# Fitting a nanobody to an acidic helical surface

The surface covered by this binder is built mostly from helices. It is rich in acidic side chains, with greasy and aromatic patches between them. It belongs to the fatty acid metabolism regulator protein from Maritalea, and the binder is a nanobody, which reaches the target through three loops, CDR1, CDR2 and CDR3. Every pose and verdict below was computed; none was measured at the bench.

The target: MPRPNMSAKRIPQILDAAMLVFARNGLQSARLEEVALAAGVSKATIYLYFKSKDDLIAALMKRFFEQNMDVLQHLRLTKGDFRTILTDWVDQTEEMLSENKIFVAIGLEFYSYAGRNEAARKMVHGFFVEFRCILTEMIEQALSTRGQSTAPASDIAFGLMSLFEGSNVLGALFNWDTKMYRQVQTNMGYLLDGAGL

The starting nanobody, which is the first template: QVQLQESGGGLVQAGGSLRLSCAKSGRTYFGLAMGWFRQAPGKEREFVAAISWSGSKTNYADSVKGRFTILRDKGMNTAYLQMNSLEPEDTAVYYCAANYLSTMTPDDVKFWGQGTQVTVSS

Folding the sequences together gives this model.
């Protein structure tokens, strides 16, 4: 069994390499030997921490979705005007994704993998259920502060989610350019205007 | 996990200049805005400057506008605070900050550095 200090160093090292290899080669085609080479470790070293390729994929997906959830929880707890917070987050996130297409690519690989792996499907489904719940809560608070009915909040949240996820998919298919990220800001503005936010 | 390490603090005479650096380590799947706060003895920590992930947007406290400049180098994972025309009132521990949002308050910052002392003498 590896020692705790070595695990704290090796696991992130292996997961970082796996992200690059899986994003480039796809989850099905990538080999653990490729991950080992990219991480600068032996294949035997990978097996000290991960019993199989599926174990490695599951660990990488868990880290990916936990970090995404951490961002959403931070936004939920941030004090201030909802539209200002959301605009700031979109400005940073969509610009970052347009310059770092590997993060979009790995996300799309996880969605594809979820289509043929039940544990992965549950993880992805659970993430999006919670994403909608967090946005709905934030939108309910924003509507209530403005003296408006909160009844449409869940539908507004789904509309925002659909806009963001749809934009990421189309950006990947059309080799995302800087103009597409500006269109996300514009279309979000129309959606928020229409919702009275 | 994200870790922030400040450097470049020290003693400088009034009217002088100093450049602080903050190195960020740890991988995230999201860009982080970076910024600086400061805390003088007996006072609360206050915002100084922030810079968006891309570097395209900056924000400054009114007390430092025109004298301080925040910059970043994404290739080096480093943010800088160039401090010019320093005054004794700028004496403080300066803390690097990183956040998912470019707008920051002491209560909203996600990651803090350990701080570096800046002392401006008359």
């Amino acid at each position: 069994m590896p020692r705790p200090n070595m695990s704290a160093k090796r696991i992130p090292q292996i997961l970082d390499a796996a992200m690059l290899v899986f994003a480039r080669n796809g989850l099905q085609s990538a080999r653990l030997e490729e991950v080992a080479l990219a991480a600068g470790v032996s294949k035997a070293t990978i097996y000290l921490y991960f019993k199989s390729k599926d174990d490695l994929i599951a660990a990488l997906m868990k880290r990916f979705f936990e970090q995404n959830m951490d961002v959403l929880q931070h936004l939920r707890l941030t004090k201030g005007d909802f539209r200002t917070i959301l605009t700031d987050w979109v400005d940073q996130t969509e610009e970052m994704l347009s310059e770092n297409k590997i993060f979009v690519a790995i996300g799309l690989e996880f969605y594809s993998y979820a289509g043929r792996n039940e544990a992965a499907r549950k993880m992805v489904h659970g993430f999006f259920v919670e994403f909608r719940c967090i946005l709905t809560e934030m939108i309910e608070q924003a509507l209530s502060t403005r003296g408006q009915s909160t009844a449409p909040a869940s539908d507004i949240a789904f509309g925002l989610m659909s806009l963001f996820e749809g934009s990421n998919v189309l950006g990947a298919l059309f080799n995302w350019d800087t103009k597409m990220y500006r269109q996300v800001q514009t279309n979000m503005g129309y959606l928020l205007d229409g919702a009275g936010l | 996990q994200v870790q922030l390490q400040e450097s470049g603090g020290g003693l400088v005479q009034a009217g002088g200049s100093l450049r602080l650096s903050c190195a960020k380590s740890g991988r995230t799947y999201f860009g982080l805005a970076m910024g600086w706060f400061r805390q003088a003895p007996g006072k609360e920590r206050e915002f100084v400057a922030a810079i968006s992930w891309s570097g395209s947007k900056t924000n400054y406290a009114d007390s430092v506008k025109g004298r301080f400049t925040i910059l970043r180098d994404k290739g080096m994972n480093t943010a800088y605070l160039q401090m010019n025309s320093l005054e004794p009132e700028d004496t403080a521990v300066y803390y690097c900050a990183a956040n998912y949002l470019s707008t920051m308050t002491p209560d909203d910052v996600k990651f803090w550095g350990q701080g570096t002392q800046v002392t401006v003498s008359s």

Residues are numbered sequentially along each chain, not by an antibody scheme.

In the starting model, the binder's CDR1 lay near the target's D16, M19, R63, F64 and Q67. CDR2 faced an acidic stretch containing D91, E95 and E99, while CDR3 ran along D70, V71, H74, D88 and W89. Some contacts came from binder side chains and others from the backbone, a distinction that matters whenever a residue is exchanged.

## Across the three loops

The first variant combined A33Y in CDR1, S54Q in CDR2 and T103Y in CDR3. In the template, A33 only grazed the target's Q92. S54 hydrogen-bonded to E95, and T103 bonded to D88 through both its backbone and its side chain. The trio was strongly disfavored by the calculation, so the template was unchanged. The model gave no reliable placement, and hence no new contacts to read. All three side chains grew, so crowding is a plausible cause, but the combination cannot show which one mattered.

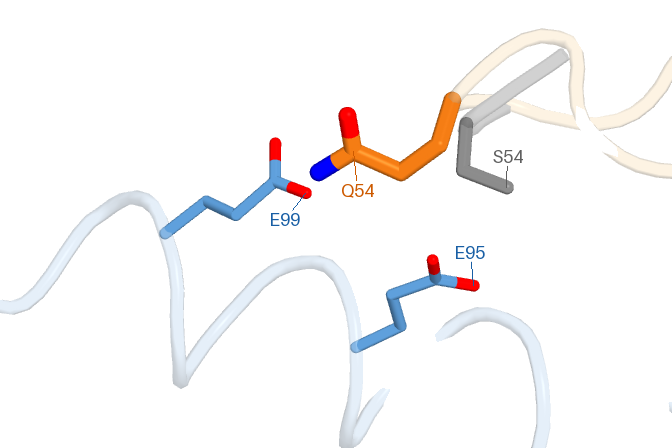
S54Q laid onto the earlier design's pose, with the old side chain gray, the new one orange and the target's E95 and E99 blue. Only one of the repeated predictions is pictured each time, with dashes for its possible hydrogen bonds; the discussion ignores those that don't recur across predictions.

## The CDR2 tip and the middle of CDR3

The next variant paired W53Y in CDR2 with Y100I in CDR3. W53 lay against the target's E95, M96 and E99, with a backbone hydrogen bond to Q92. Y100 hydrogen-bonded to D70, touched V71 and H74, and also had a backbone bond to Q92. Together the substitutions were favored by the calculation, and the template now carried Y53 and I100. Y53 kept the contacts of W53 and added a hydrogen bond to the target's N100; I100 gave up D70 but stayed against V71 and H74. A polar group near N100 and a greasy side chain near V71 both make chemical sense, though their shares cannot be separated.

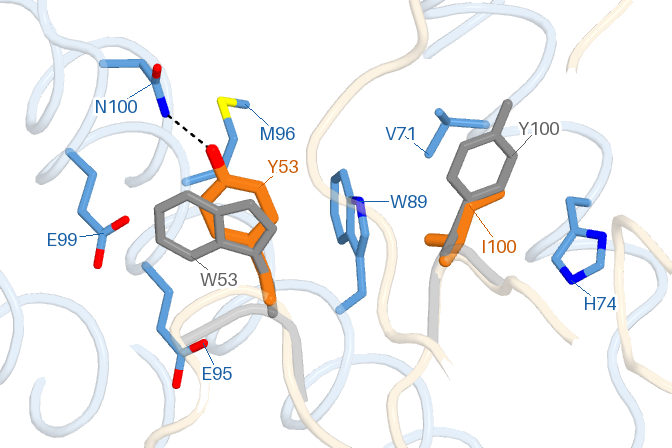
W53Y and Y100I, with target residues including V71, H74, E95, M96 and N100.

L101Y changed the neighboring CDR3 position alone. L101 sat among the target's L75, T78, D88 and W89, a largely hydrophobic setting. The substitution was strongly disfavored by the calculation, and L101 stayed. No dependable pose emerged for Y101. Tyrosine is larger and more polar than leucine, so it may not have suited the space that leucine filled.

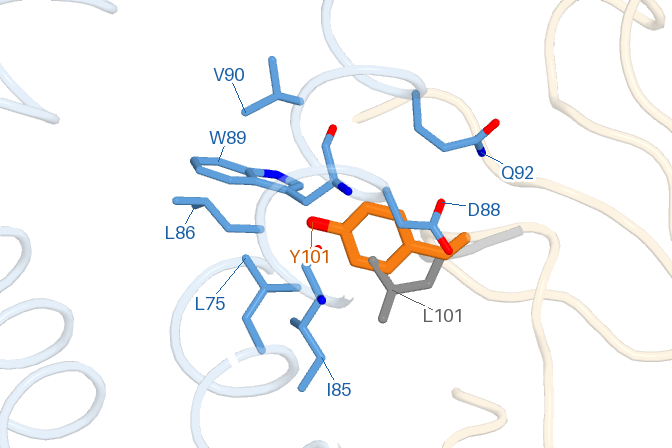
L101Y laid onto the earlier design's pose, with target residues including L75, I85, D88 and W89.

In Y53D, an acid replaced the tyrosine that touched E95, M96 and E99 and bonded to N100. The calculation strongly disfavored it, leaving Y53 in the template. Again the binder could not be placed with confidence. Here the likely reason is simple: aspartate brings negative charge toward the target's E95 and E99, which are negative too, and it lacks an aromatic ring.

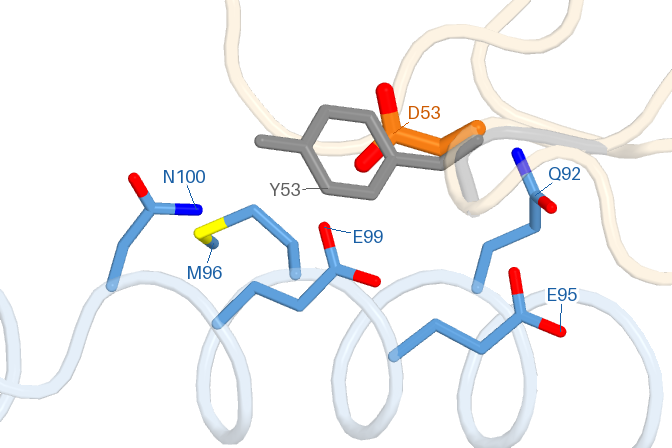
Y53D laid onto the earlier design's pose, with the target's Q92, E95, M96, E99 and N100.

## Where CDR1 meets CDR2

L32I and Y53F were then made together. L32 made only slight contact with the target's Q92, while Y53 had the contacts just described. The pair was strongly disfavored by the calculation, and neither substitution was kept. The resulting pose was too uncertain to list contacts. Phenylalanine keeps the ring but has no hydroxyl to hydrogen-bond with N100, which may have contributed; the simultaneous change at L32 prevents a firmer conclusion.

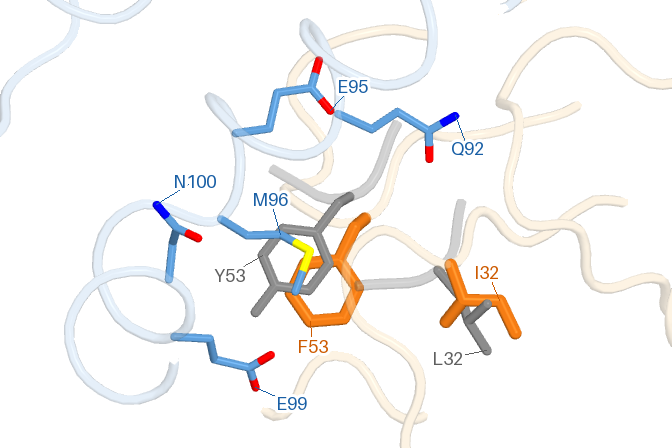
Y53F and L32I, with the target's Q92, E95, M96, E99 and N100.

A33L tested a larger side chain at a position where alanine merely skimmed the target's Q92. This variant was strongly disfavored by the calculation, and A33 remained. The binder settled into a different pose, in which L33 held no lasting contact with the target. A small residue can matter for the room it leaves, and leucine's extra bulk may have disturbed the fit.

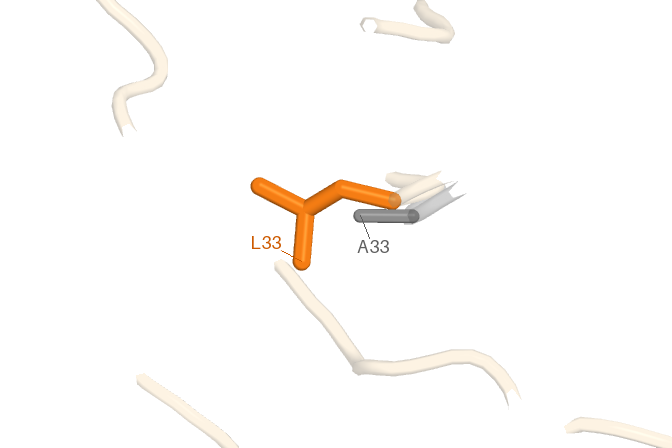
A33L, with the old binder laid onto the new pose and no target residue close enough to be drawn.

F30L replaced an aromatic CDR1 side chain with a smaller, aliphatic one. In the template, F30 rested against the target's Q67, M96 and F103. The substitution was disfavored by the calculation, so F30 stayed. L30 touched V71 instead, and two hydrogen bonds elsewhere disappeared: S56 to E95 and the T103 side chain to D88. Leucine is still hydrophobic, so the loss of the broader aromatic surface is the more likely problem.

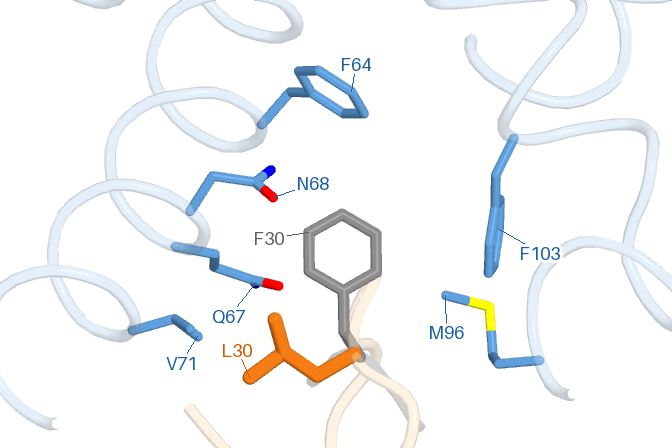
F30L, with target residues including F64, Q67, V71, M96 and F103.

Y29L came together with S54V. In this template model, Y29 hydrogen-bonded to the target's D70 and touched V71, while S54 bonded to E95 through both backbone and side chain. The calculation strongly disfavored the pair, and both original residues were retained. L29 moved against F64, Q67 and F103. V54 kept its backbone bond to E95 but lost the side-chain bond, and the K74 salt bridge to E99 vanished as well. Swapping two polar side chains for purely greasy ones may have suited this surface poorly, but the pair does not show which swap did more harm.

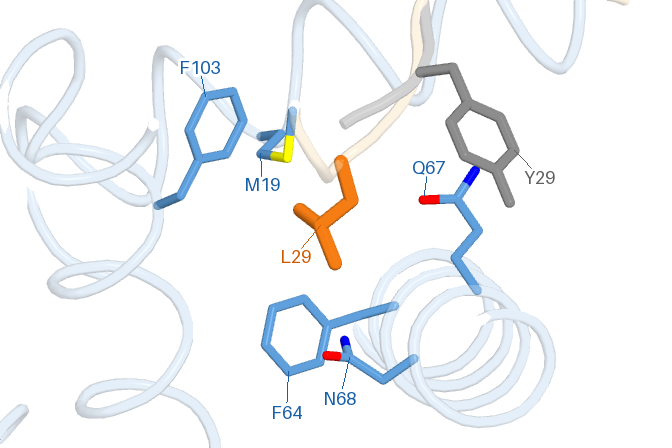
Y29L, with the old binder laid onto the new pose and target residues including M19, F64, Q67 and F103.

## The acidic edge

S102Y altered a CDR3 residue that hydrogen-bonded to the target's D88 through both its backbone and its side chain. The calculation found it neither favored nor disfavored to any clear degree, so S102 stayed in the template. Y102 preserved the backbone bond, lost the side-chain bond and gained contact with Q92. The backbone bond is perhaps the more important part of this position's role.

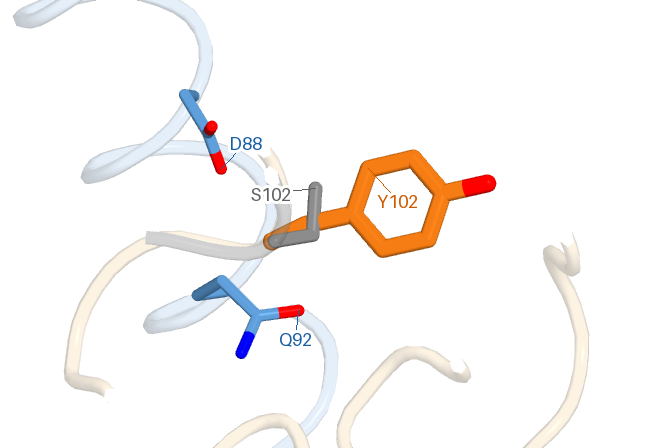
S102Y, with the target's D88 and Q92.

S54N changed the CDR2 residue facing E95 without any accompanying substitution. S54 touched that glutamate and bonded to it through backbone and side chain. The variant was favored by the calculation, and N54 entered the template. Only the backbone bond and the close contact with E95 remained; Y53 gained a backbone bond to the same residue, while K74 lost its salt bridge to E99. These mixed changes do not explain the gain. They do suggest that the serine side chain's own bond was not essential.

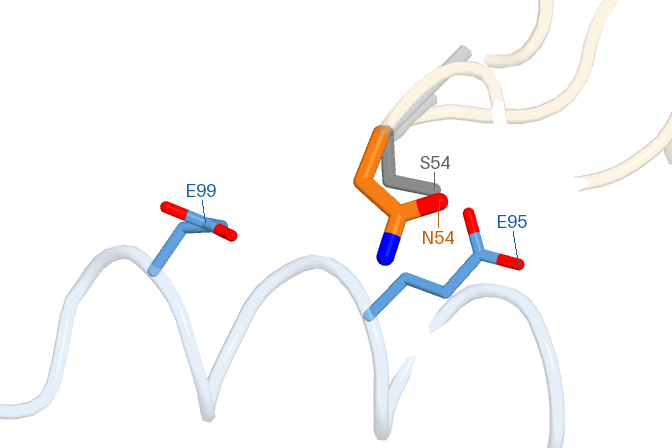
S54N, with the target's E95 and E99.

The following variant joined N54R, S102L and K110M. N54 faced E95, S102 bonded to D88 through backbone and side chain, and K110 formed a salt bridge with D70 while resting against H74. The trio was favored by the calculation, so the template now carried R54, L102 and M110. R54 formed a salt bridge with the target's E94, touched E95 and E99, and hydrogen-bonded to S98. L102 retained only its backbone bond to D88, and M110 lay against D70, V71 and H74. Positive charge among glutamates is an attractive explanation, but the trio does not isolate arginine's contribution.

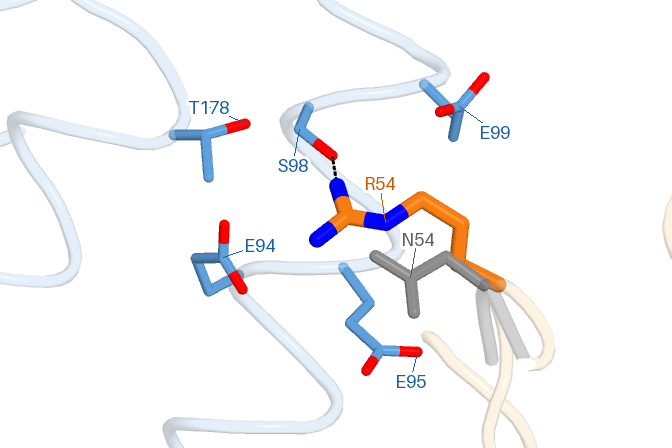
N54R, with target residues including E94, E95, S98 and E99.

## The CDR1 turn and the CDR2 aromatic

G31N placed a side chain where G31 had only brushed the target's Q92 and M96. It was strongly disfavored by the calculation, and the glycine stayed. Yet N31 gained contact with M96, and R54 added a salt bridge to E99. The contacts therefore offer no explanation. Glycine allows backbone shapes that other residues find difficult, so a strained loop is one possibility.

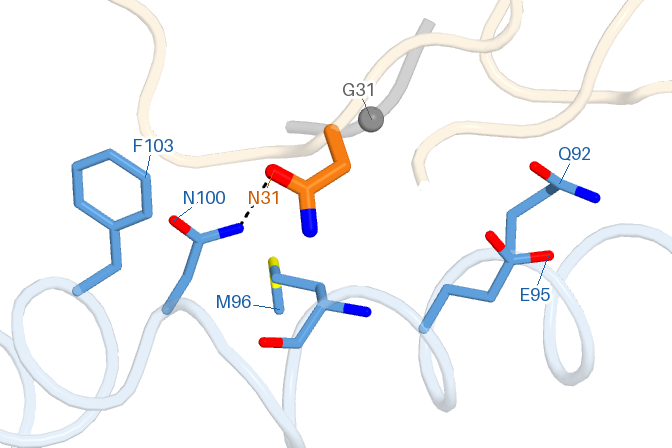
G31N, with target residues including Q92, E95, M96, N100 and F103.

Y53W returned to CDR2, where Y53 touched E95, M96 and E99, bonded to N100 and made backbone bonds to Q92 and E95. This substitution was disfavored by the calculation, so tyrosine was kept. W53 still reached the same three residues, but lost the hydrogen bond to N100 and the backbone bond to E95. Its large ring apparently did not compensate for tyrosine's hydroxyl, even though R54 gained a salt bridge to E99.

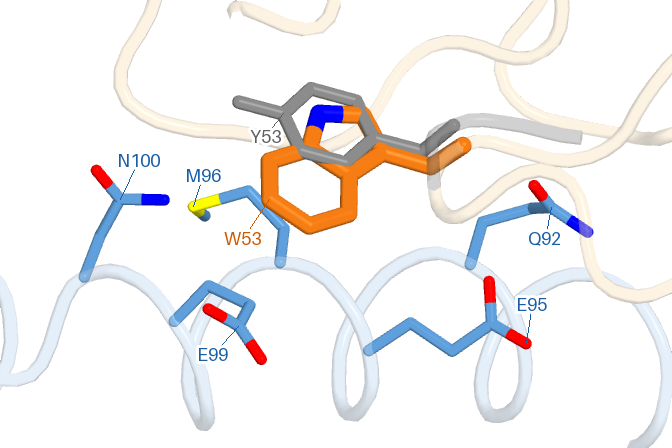
Y53W, with the target's Q92, E95, M96, E99 and N100.

R27A and Y53G removed two side chains at once. R27 had a salt bridge to the target's D16, contact with R63 and a backbone bond to Q67; Y53 served as before. The pair was strongly disfavored by the calculation, leaving both positions unchanged. A27 was left with little more than a brush against Q67, and G53 with a backbone bond to E95. Y29 also shifted from M19 and R63 toward D70 and V71. Losing so much side-chain contact probably weakened the fit, though the two losses cannot be weighed separately.

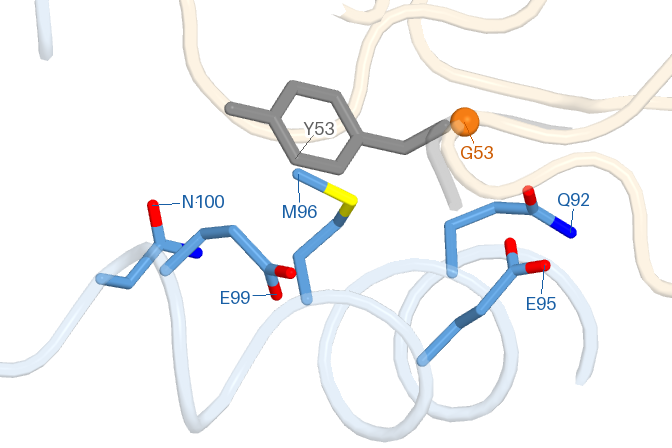
Y53G, with the target's Q92, E95, M96, E99 and N100.

R27H examined the CDR1 position alone, starting from the same arginine contacts. The calculation scarcely distinguished it from the template, so R27 stayed. H27 lost the salt bridge but still touched D16 and R63, added F103 and kept the backbone bond to Q67. Those surviving contacts may explain why the exchange made so little difference.

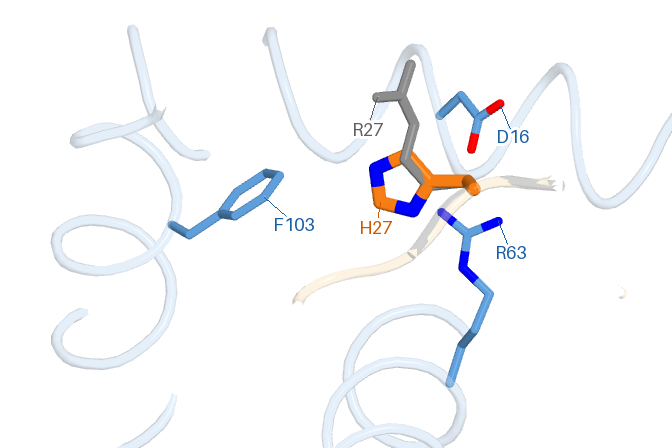
R27H, with the target's D16, R63 and F103.

## The assembled interface

The best design carried W53Y, S54R, Y100I, S102L and K110M relative to the start. It was strongly favored by the calculation over the starting nanobody, and its interface was modelled with confidence.

The best design: QVQLQESGGGLVQAGGSLRLSCAKSGRTYFGLAMGWFRQAPGKEREFVAAISYRGSKTNYADSVKGRFTILRDKGMNTAYLQMNSLEPEDTAVYYCAANILLTMTPDDVMFWGQGTQVTVSS

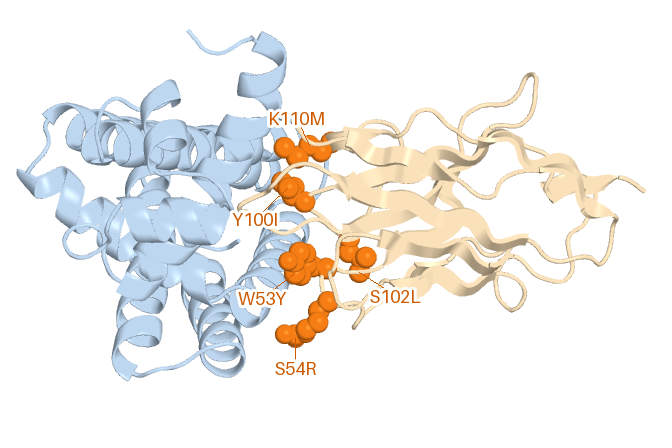
The whole final complex, with the target pale blue, the binder pale orange and the side chains that differ from the start shown as orange spheres.

## What this target wants from a binder

In CDR2, the predictions favor tyrosine at 53, where its ring can meet E95, M96 and E99 and its side chain can bond to N100. Tryptophan was disfavored on its own and aspartate strongly so; phenylalanine and glycine also fared badly, but only in pairs. At 54, asparagine improved on serine, and arginine belonged to a later favored trio. A positive side chain suits the glutamates there, while added negative charge nearby is best avoided.

In CDR3, the predictions favor leucine at 101, and tyrosine is a poor replacement. Isoleucine at 100 and methionine at 110 fit near V71 and H74, although each was favored only in company. Position 102 tolerates different side chains while its backbone bond to D88 persists.

In CDR1, the predictions favor a small residue at 33, glycine at 31 and an aromatic ring at 30. Position 27 accepts arginine or histidine; alanine remains doubtful, having been tried only alongside another loss. Tyrosine at 29 also seems worth keeping, with the same reservation. For this surface, then, the computed preference is for positive charge beside its glutamates, compact greasy side chains near V71 and W89, and no extra bulk where the loops need room.